# A helical minibinder against the FAD assembly factor SdhE

The starting design was a 79-residue minibinder that laid two helices against the FAD assembly factor SdhE from Thiorhodococcus.

Target sequence: MDDDEQLRRLRWQCRRGMLELDHLFSRFLELGYADLTPADRLLFTELLREQDQDLHNLLISRSELPEARYRELIEQIRAVASESGG

Starting binder sequence: PSLPEILEMKIQALEARLFAQKMAAKRKVHAFVKKQFSGLSEKEQKKIYADLNNAVDRELDALQDAGIAQLNAEAAAAQ

This is the structural model for those sequences.
Amino acid sequence: MDDDEQLRRLRWQCRRGMLELDHLFSRFLELGYADLTPADRLLFTELLREQDQDLHNLLISRSELPEARYRELIEQIRAVASESGG
Amino acid sequence: PSLPEILEMKIQALEARLFAQKMAAKRKVHAFVKKQFSGLSEKEQKKIYADLNNAVDRELDALQDAGIAQLNAEAAAAQ
């Protein structure tokens, strides 16, 4: 109903207790989430149901290849993490 | 501090307590699965762990929603 309430709940769901992963999700919520289509926002909430270590392997260590359905979304999240242009 | 700042501090304190409870519950689930289902493969144990973790997440999400709703109602009543 309220966009601020939805964002707070999303921030709660993004907090995994792993420093690098929590920072990445915080940056993605700030810099990339608004650009997602409604369908990709739903896919993001589905991605957040994955286990914390699996998310770390997909997004931080990049030691795991994403499932086809998540591939584009994972690349968008990874791209925000590497936006350290300076 | 202002009333909105006090509300935010209370919400953050609630979320910190619930987050700690969630992490503790997940550690207990992990230990339970390893002990109770030790005869299954690691892949099977990981699937059971994932399902139980999702149940913990859903319960703590509901507790966070309810706690925030209560704090918002208390702040509104105090105005």

All structures and outcomes described here were predicted by a model, and none was tested experimentally.

On the binder's first helix, Glu15, Leu18, Phe19 and Lys22 gathered around Trp12, which projected from a target helix. Binder Glu8 and Glu15 formed salt bridges with target Arg8. The second helix met the same tryptophan through Asp61 and Gln64, and also reached the target's Arg9, Gln51 and Asp54.

Each step was compared with the reference, the best design up to that point, beginning with this one.

## Step 1: K46G/N53S

In the binder's second helix, glycine replaced Lys46, a salt-bridge partner of target Asp54, and serine replaced Asn53, which hydrogen-bonded to target Gln51. The calculation strongly disfavored the pair. No reliable pose emerged. Lost polar contacts or the flexibility of glycine may have been responsible, but the two mutations were not separated.

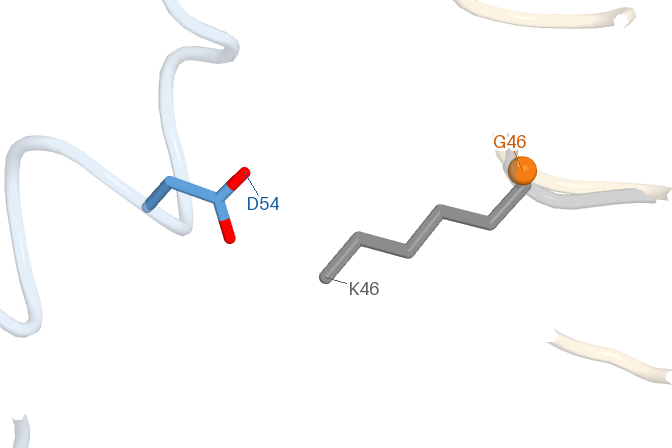
K46G overlaid on the reference pose near target Asp54, with the old side chain gray, the new one orange and target residues blue. Throughout, dashed lines are the polar contacts of just the one model drawn; only those that persist from model to model count as bonds in the text.

## Step 2: E15R/D61E

Binder Glu15, which contacted target Arg8 and Trp12, became arginine, while binder Asp61, hydrogen-bonded to target Trp12 and Gln13, became glutamate. This variant was far inferior by the score and could not be placed with confidence. Repulsion from target Arg8 was a plausible cause, although the longer acid at position 61 may have contributed.

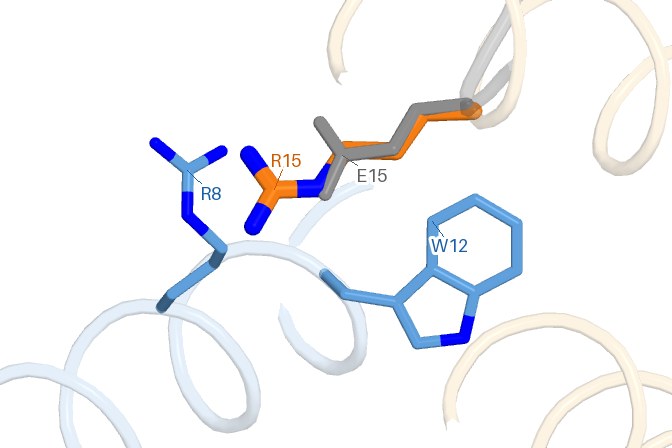
E15R superimposed on the reference pose, with target Arg8 and Trp12.

## Step 3: F19M

Methionine replaced binder Phe19, whose ring lay against target Trp12 and the adjoining loop of Arg15, Arg16 and Gly17. The mutation was heavily disfavored, leaving the pose uncertain. Methionine is also hydrophobic, so the site probably depended on the flat, rigid shape of the ring.

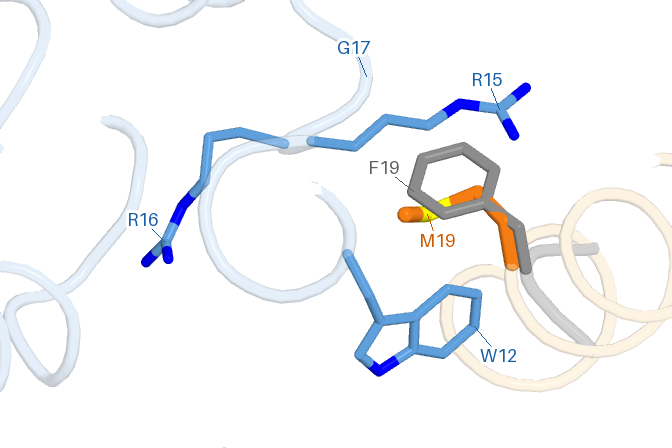
F19M on the reference pose, beside target Trp12, Arg15, Arg16 and Gly17.

## Step 4: A50K

Ala50 of the binder's second helix, which rested against Gln51 in a target loop, became lysine. The result was superior by the score and became the reference. Lysine kept that contact and added a salt bridge to target Glu50. Its methylene groups apparently did the work of alanine while its charged tip reached a new partner.

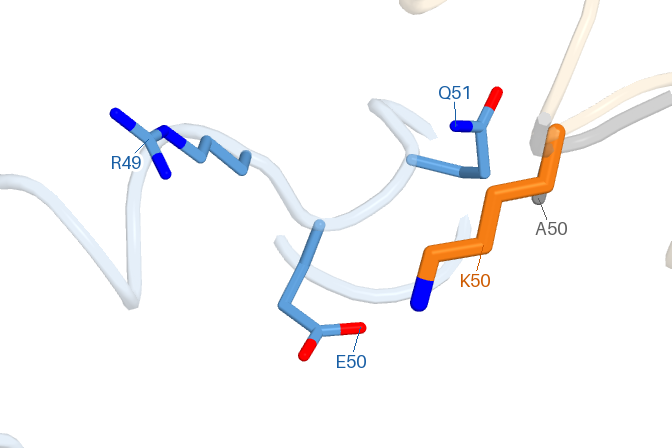
A50K with target Arg49, Glu50 and Gln51.

## Step 5: F19Q

Binder Phe19, spanning target Trp12 and the neighboring loop, was changed to glutamine. The calculation disfavored this by a wide margin and gave no dependable pose. A flexible, polar amide was presumably a poor substitute for a broad aromatic face.

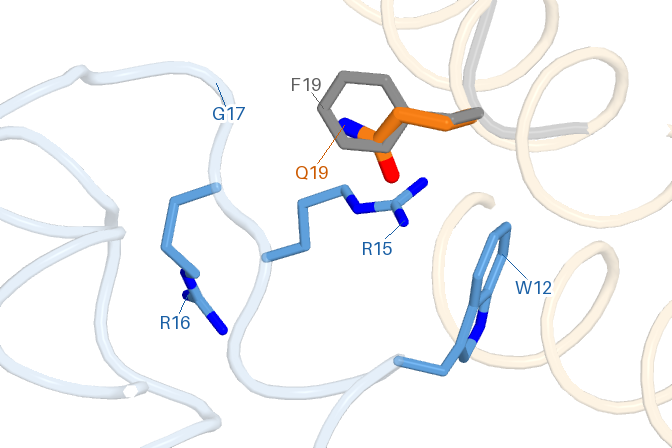
F19Q overlaid on the reference pose, with target Trp12 and Arg15 through Gly17.

## Step 6: K50L/D61Q

Leucine replaced binder Lys50, which contacted target Glu50 and Gln51, and glutamine replaced binder Asp61, the hydrogen-bond partner of target Trp12 and Gln13. By the score, the variant was inferior.

Leucine retained only the contact with target Gln51. Glutamine lay against target Arg9 and Trp12, trading the original hydrogen bonds for one to the Arg9 backbone. Binder Lys22 gained hydrogen bonds to the target backbone, but binder Glu8, Ile11 and Glu15 lost their interactions with target Arg8. Removing either charge could have caused the decline.

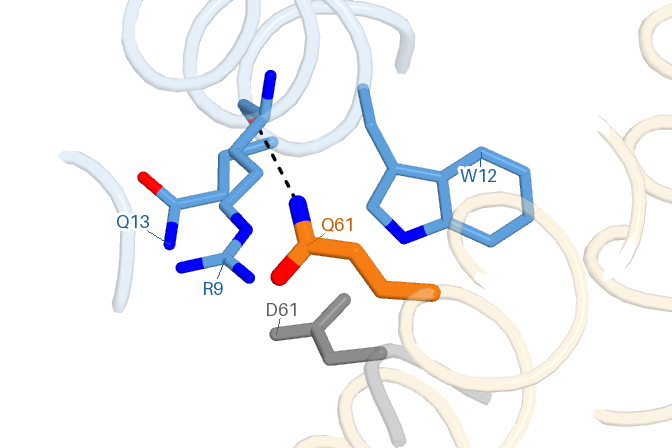
D61Q among target Arg9, Trp12 and Gln13.

## Step 7: K22L/D65K

Binder Lys22, which in this reference only grazed target Trp12 and Arg15, became leucine, and binder Asp65, salt-bridged to target Arg9, became lysine. The calculation disfavored the combination. Leucine made no persistent contact, the new lysine touched target Arg9 without a salt bridge, and binder Asp61 lost its hydrogen bond to target Trp12. The charge reversal was a likely cost, though it was not tested alone.

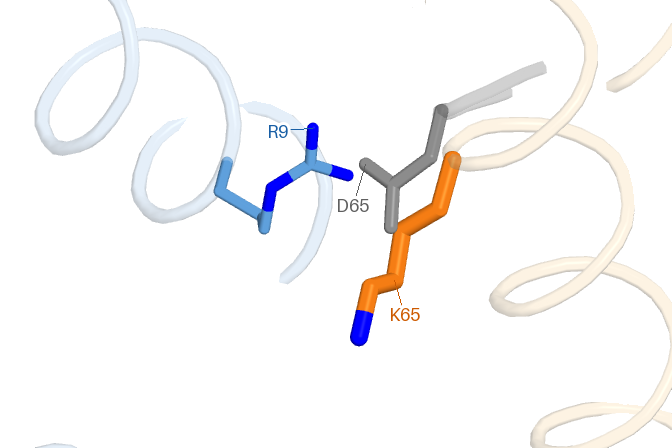
D65K beside target Arg9.

## Step 8: L18A

Leu18, on the binder's first helix and in contact with target Trp12, was shortened to alanine. The design proved far inferior by the score, with no well-defined pose. A methyl group was probably too small to support the tryptophan ring.

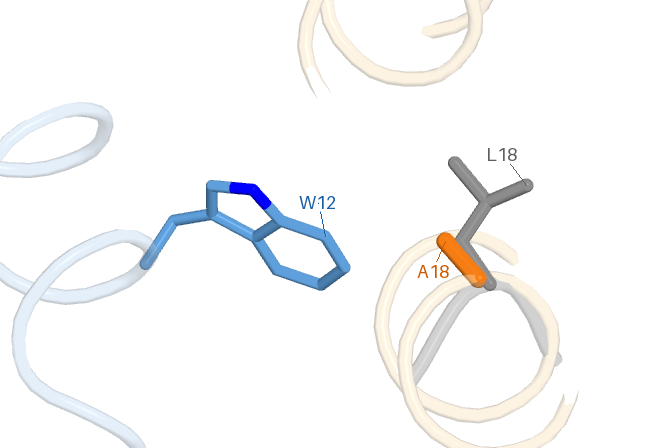
L18A superimposed on the reference pose next to target Trp12.

## Step 9: E15Q

Binder Glu15, which paired with target Arg8 and leaned on target Trp12, was exchanged for its neutral amide. This was strongly disfavored by the calculation, and no trustworthy complex was obtained. Because the two side chains are nearly the same size, the result pointed to the importance of the negative charge.

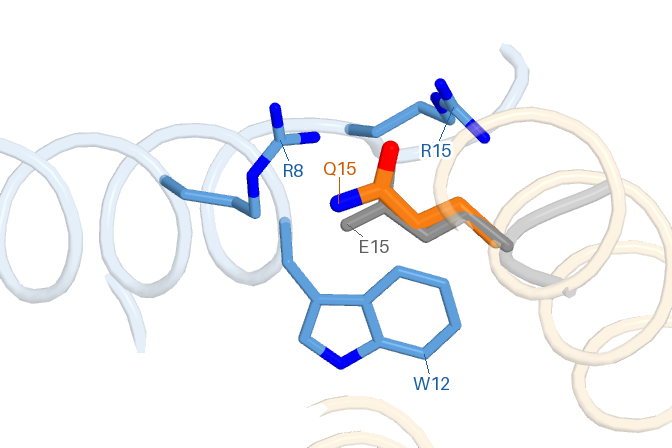
E15Q on the reference pose, with target Arg8, Trp12 and Arg15.

## Step 10: Q64H

Histidine replaced binder Gln64, which met target Trp12 from the second helix. The calculation favored the mutation, and it joined Lys50 in the reference. Histidine touched the same tryptophan, so no new partner at this position explained the gain. Its rigid ring may simply have fitted the indole more closely.

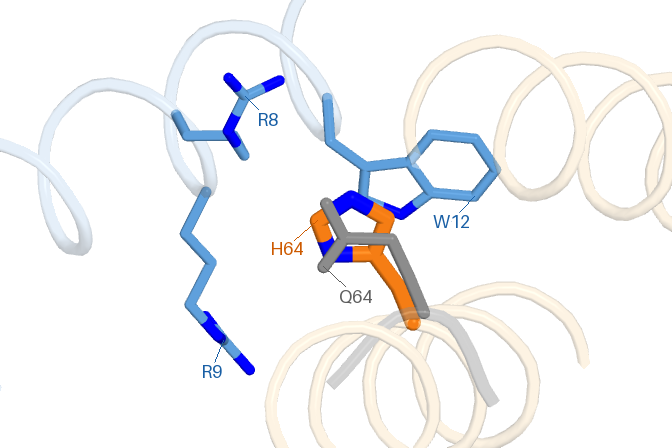
Q64H with target Arg8, Arg9 and Trp12.

## Step 11: E8K/K22N

On the binder's first helix, Glu8, paired with target Arg8, became lysine, and Lys22, lightly touching target Trp12 and Arg15, became asparagine. The pair was much inferior by the score. Neither new residue held a contact, and the links from binder Glu15 to target Arg8 and from binder Asn54 to target Gln51 also disappeared. A positive charge near that arginine may have unsettled the site, although K22N could have shared the blame.

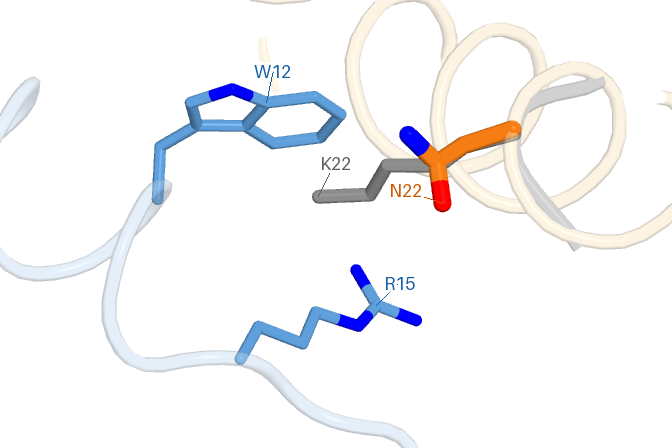
K22N with target Trp12 and Arg15.

## Step 12: H64R

Binder His64, lying against target Trp12, became arginine. The score was essentially unchanged, and the reference kept histidine. Arginine touched target Trp12 and Arg9 and formed a salt bridge with target Glu5, but brought its charge close to target Arg8 and Arg9. Binder Asp65 also came near the like charge of target Glu5, and binder Asp61 lost a salt bridge that it had made with target Arg49. Gains and penalties seemed to cancel.

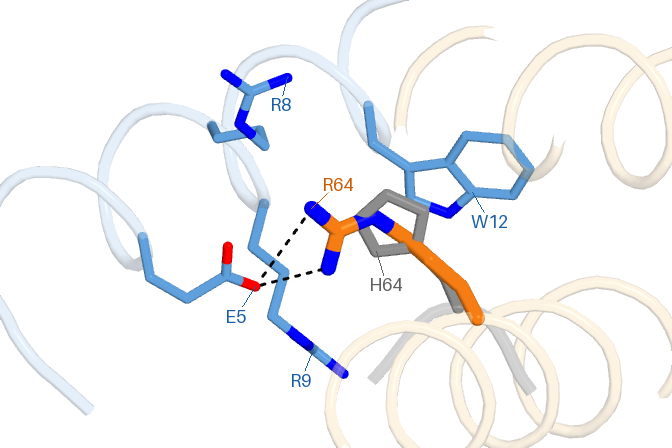
H64R among target Glu5, Arg8, Arg9 and Trp12.

## Step 13: Y49E/A62E

Glutamates replaced two residues of the binder's second helix: Tyr49, which brushed target Gln51, and Ala62, which had no lasting target contact. The variant was superior by the score, and both mutations were carried forward.

Neither glutamate gained a contact. Binder Arg58 now lay near the like charge of target Arg49, and the links from binder Asn54 to target Gln51 and from binder Asp61 to target Arg49 were lost. The contacts therefore did not explain the improvement.

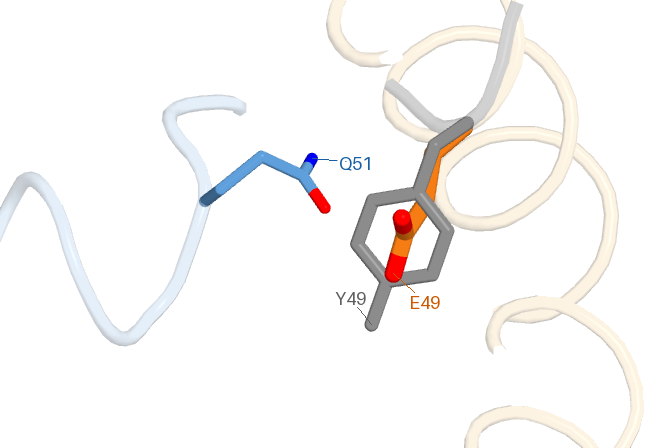
Y49E near target Gln51.

## Step 14: F19Q

Glutamine was tried at position 19 of the updated reference, where binder Phe19 still covered target Trp12 and the adjacent loop. The calculation heavily disfavored it and could not settle on a pose. The gains on the second helix apparently could not compensate for losing the ring.

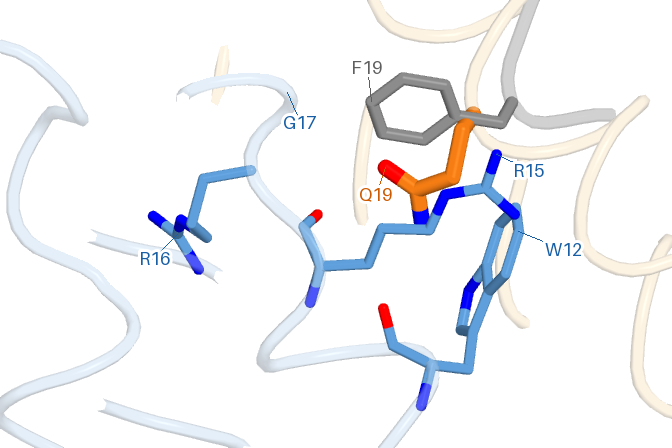
F19Q laid onto the reference pose, with target Trp12, Arg15, Arg16 and Gly17.

## Step 15: E15R

Binder Glu15, still engaging target Arg8 and Trp12, became arginine, this time as a single mutation. By the score it was far inferior. The pose shifted, the new arginine found no stable partner, and binder Glu8 and Asn53 lost their interactions with target Arg8 and Gln51, respectively. Repulsion at one position thus appeared able to disturb both helices.

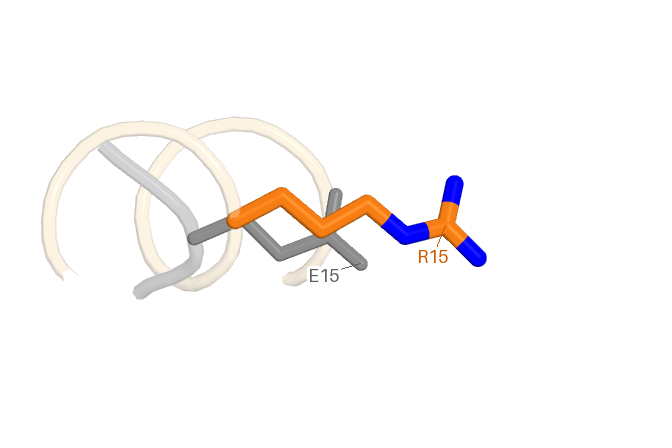
E15R with the reference binder laid onto the new pose and no target residue near enough to draw.

## Step 16: E15L/D61E

Leucine replaced binder Glu15, the partner of target Arg8 and Trp12, and glutamate replaced binder Asp61, which bonded to target Trp12 and Gln13. The pair was disfavored by the calculation.

Both new residues touched the tryptophan, and the bond to target Gln13 survived, but position 15 lost its salt bridge and position 61 its bond to the tryptophan. Binder Phe19 and Lys22 also slipped off that ring, while binder Lys22 and Met23 gained contacts with the neighboring target loop. Nonpolar contact seemed to replace the polar interactions only in part.

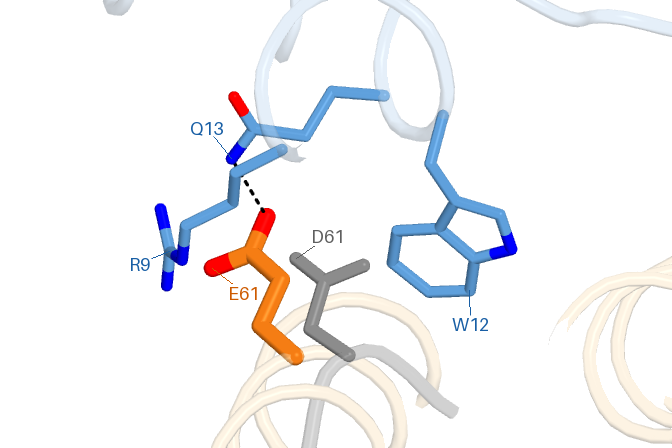
D61E with target Arg9, Trp12 and Gln13.

## Step 17: E15Y/L60V

Binder Glu15, in contact with target Arg8 and Trp12, became tyrosine, and binder Leu60, at the fringe of that tryptophan, became valine. The design was greatly inferior by the score. Both new side chains lay against target Trp12, but binder Lys22 lost contact with it, and the salt bridge from position 15 was gone. The missing acid was again a likely cause, with any effect of valine unresolved.

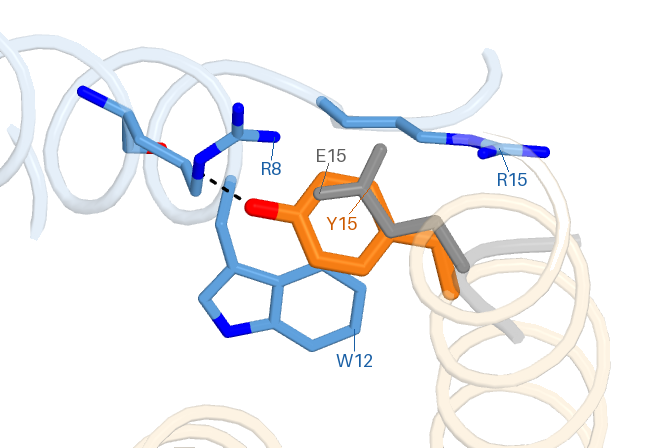
E15Y beside target Arg8, Trp12 and Arg15.

## Step 18: K50E

Binder Lys50, salt-bridged to target Glu50 and touching target Gln51, became glutamate. The calculation strongly disfavored the reversal. The binder shifted, the new acid made no sustained contact, and hydrogen bonds from binder Asn53 to target Gln51 and from binder Asp61 to target Gln13 were lost. Repulsion by target Glu50 would fit both this result and the earlier benefit of lysine.

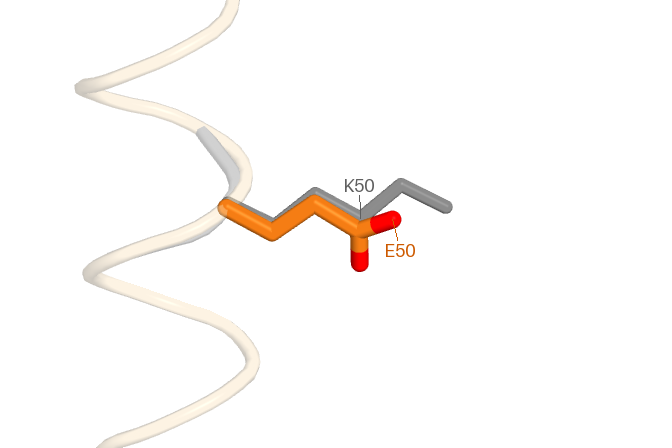
K50E with the reference binder overlaid on the new pose and no target residue within drawing range.

## Step 19: L18P

Proline replaced binder Leu18, the first-helix residue flanking target Trp12. The variant was far inferior by the score and had no reliable pose. Like alanine, proline probably left the tryptophan poorly supported, and its lack of a backbone amide hydrogen may also have disrupted the helix.

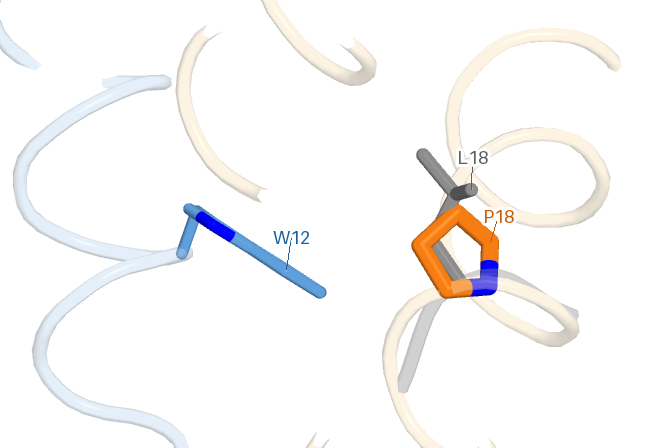
L18P with target Trp12.

## The resulting design: Y49E/A50K/A62E/Q64H

The best design was the reference established in step 13. It was far superior to the start by the score, and its interface was predicted with confidence.

Final binder sequence: PSLPEILEMKIQALEARLFAQKMAAKRKVHAFVKKQFSGLSEKEQKKIEKDLNNAVDRELDELHDAGIAQLNAEAAAAQ

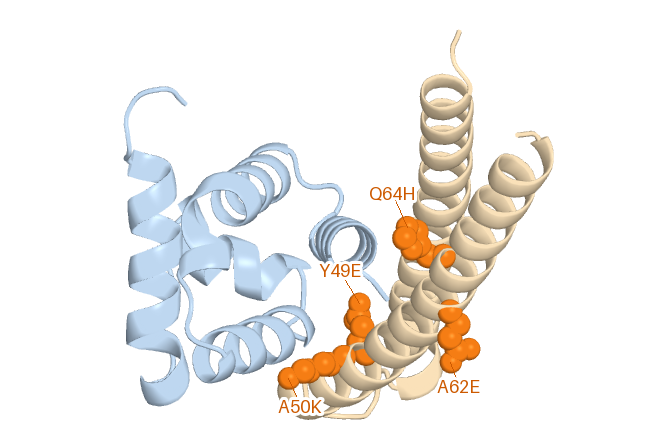
The whole final complex, with the target pale blue, the binder pale orange and side chains that differ from the start as orange spheres.

## What the predictions favored against SdhE

The predictions favored a binder that enclosed target Trp12, with an aromatic ring at binder position 19 and a sizeable, helix-compatible hydrophobic residue at 18. At 64, histidine was superior to glutamine and about equal to arginine. Binder Asp61 supplied hydrogen bonds to target Trp12 and Gln13, although its replacements were tested only alongside other mutations.

Around this center, the calculation favored complementary charges. The clearest cases were an acid at binder position 15, facing target Arg8, and lysine at 50, facing target Glu50. Paired mutations gave less direct support for keeping binder Glu8, Lys46, Asn53 and Asp65. Glutamates at 49 and 62 helped as a pair, for no evident reason.

The changes to avoid, by these predictions, were removing the ring at 19, placing a small residue or proline at 18, giving up the acid at 15, and reversing the charges that faced the target's Arg8 and Glu50.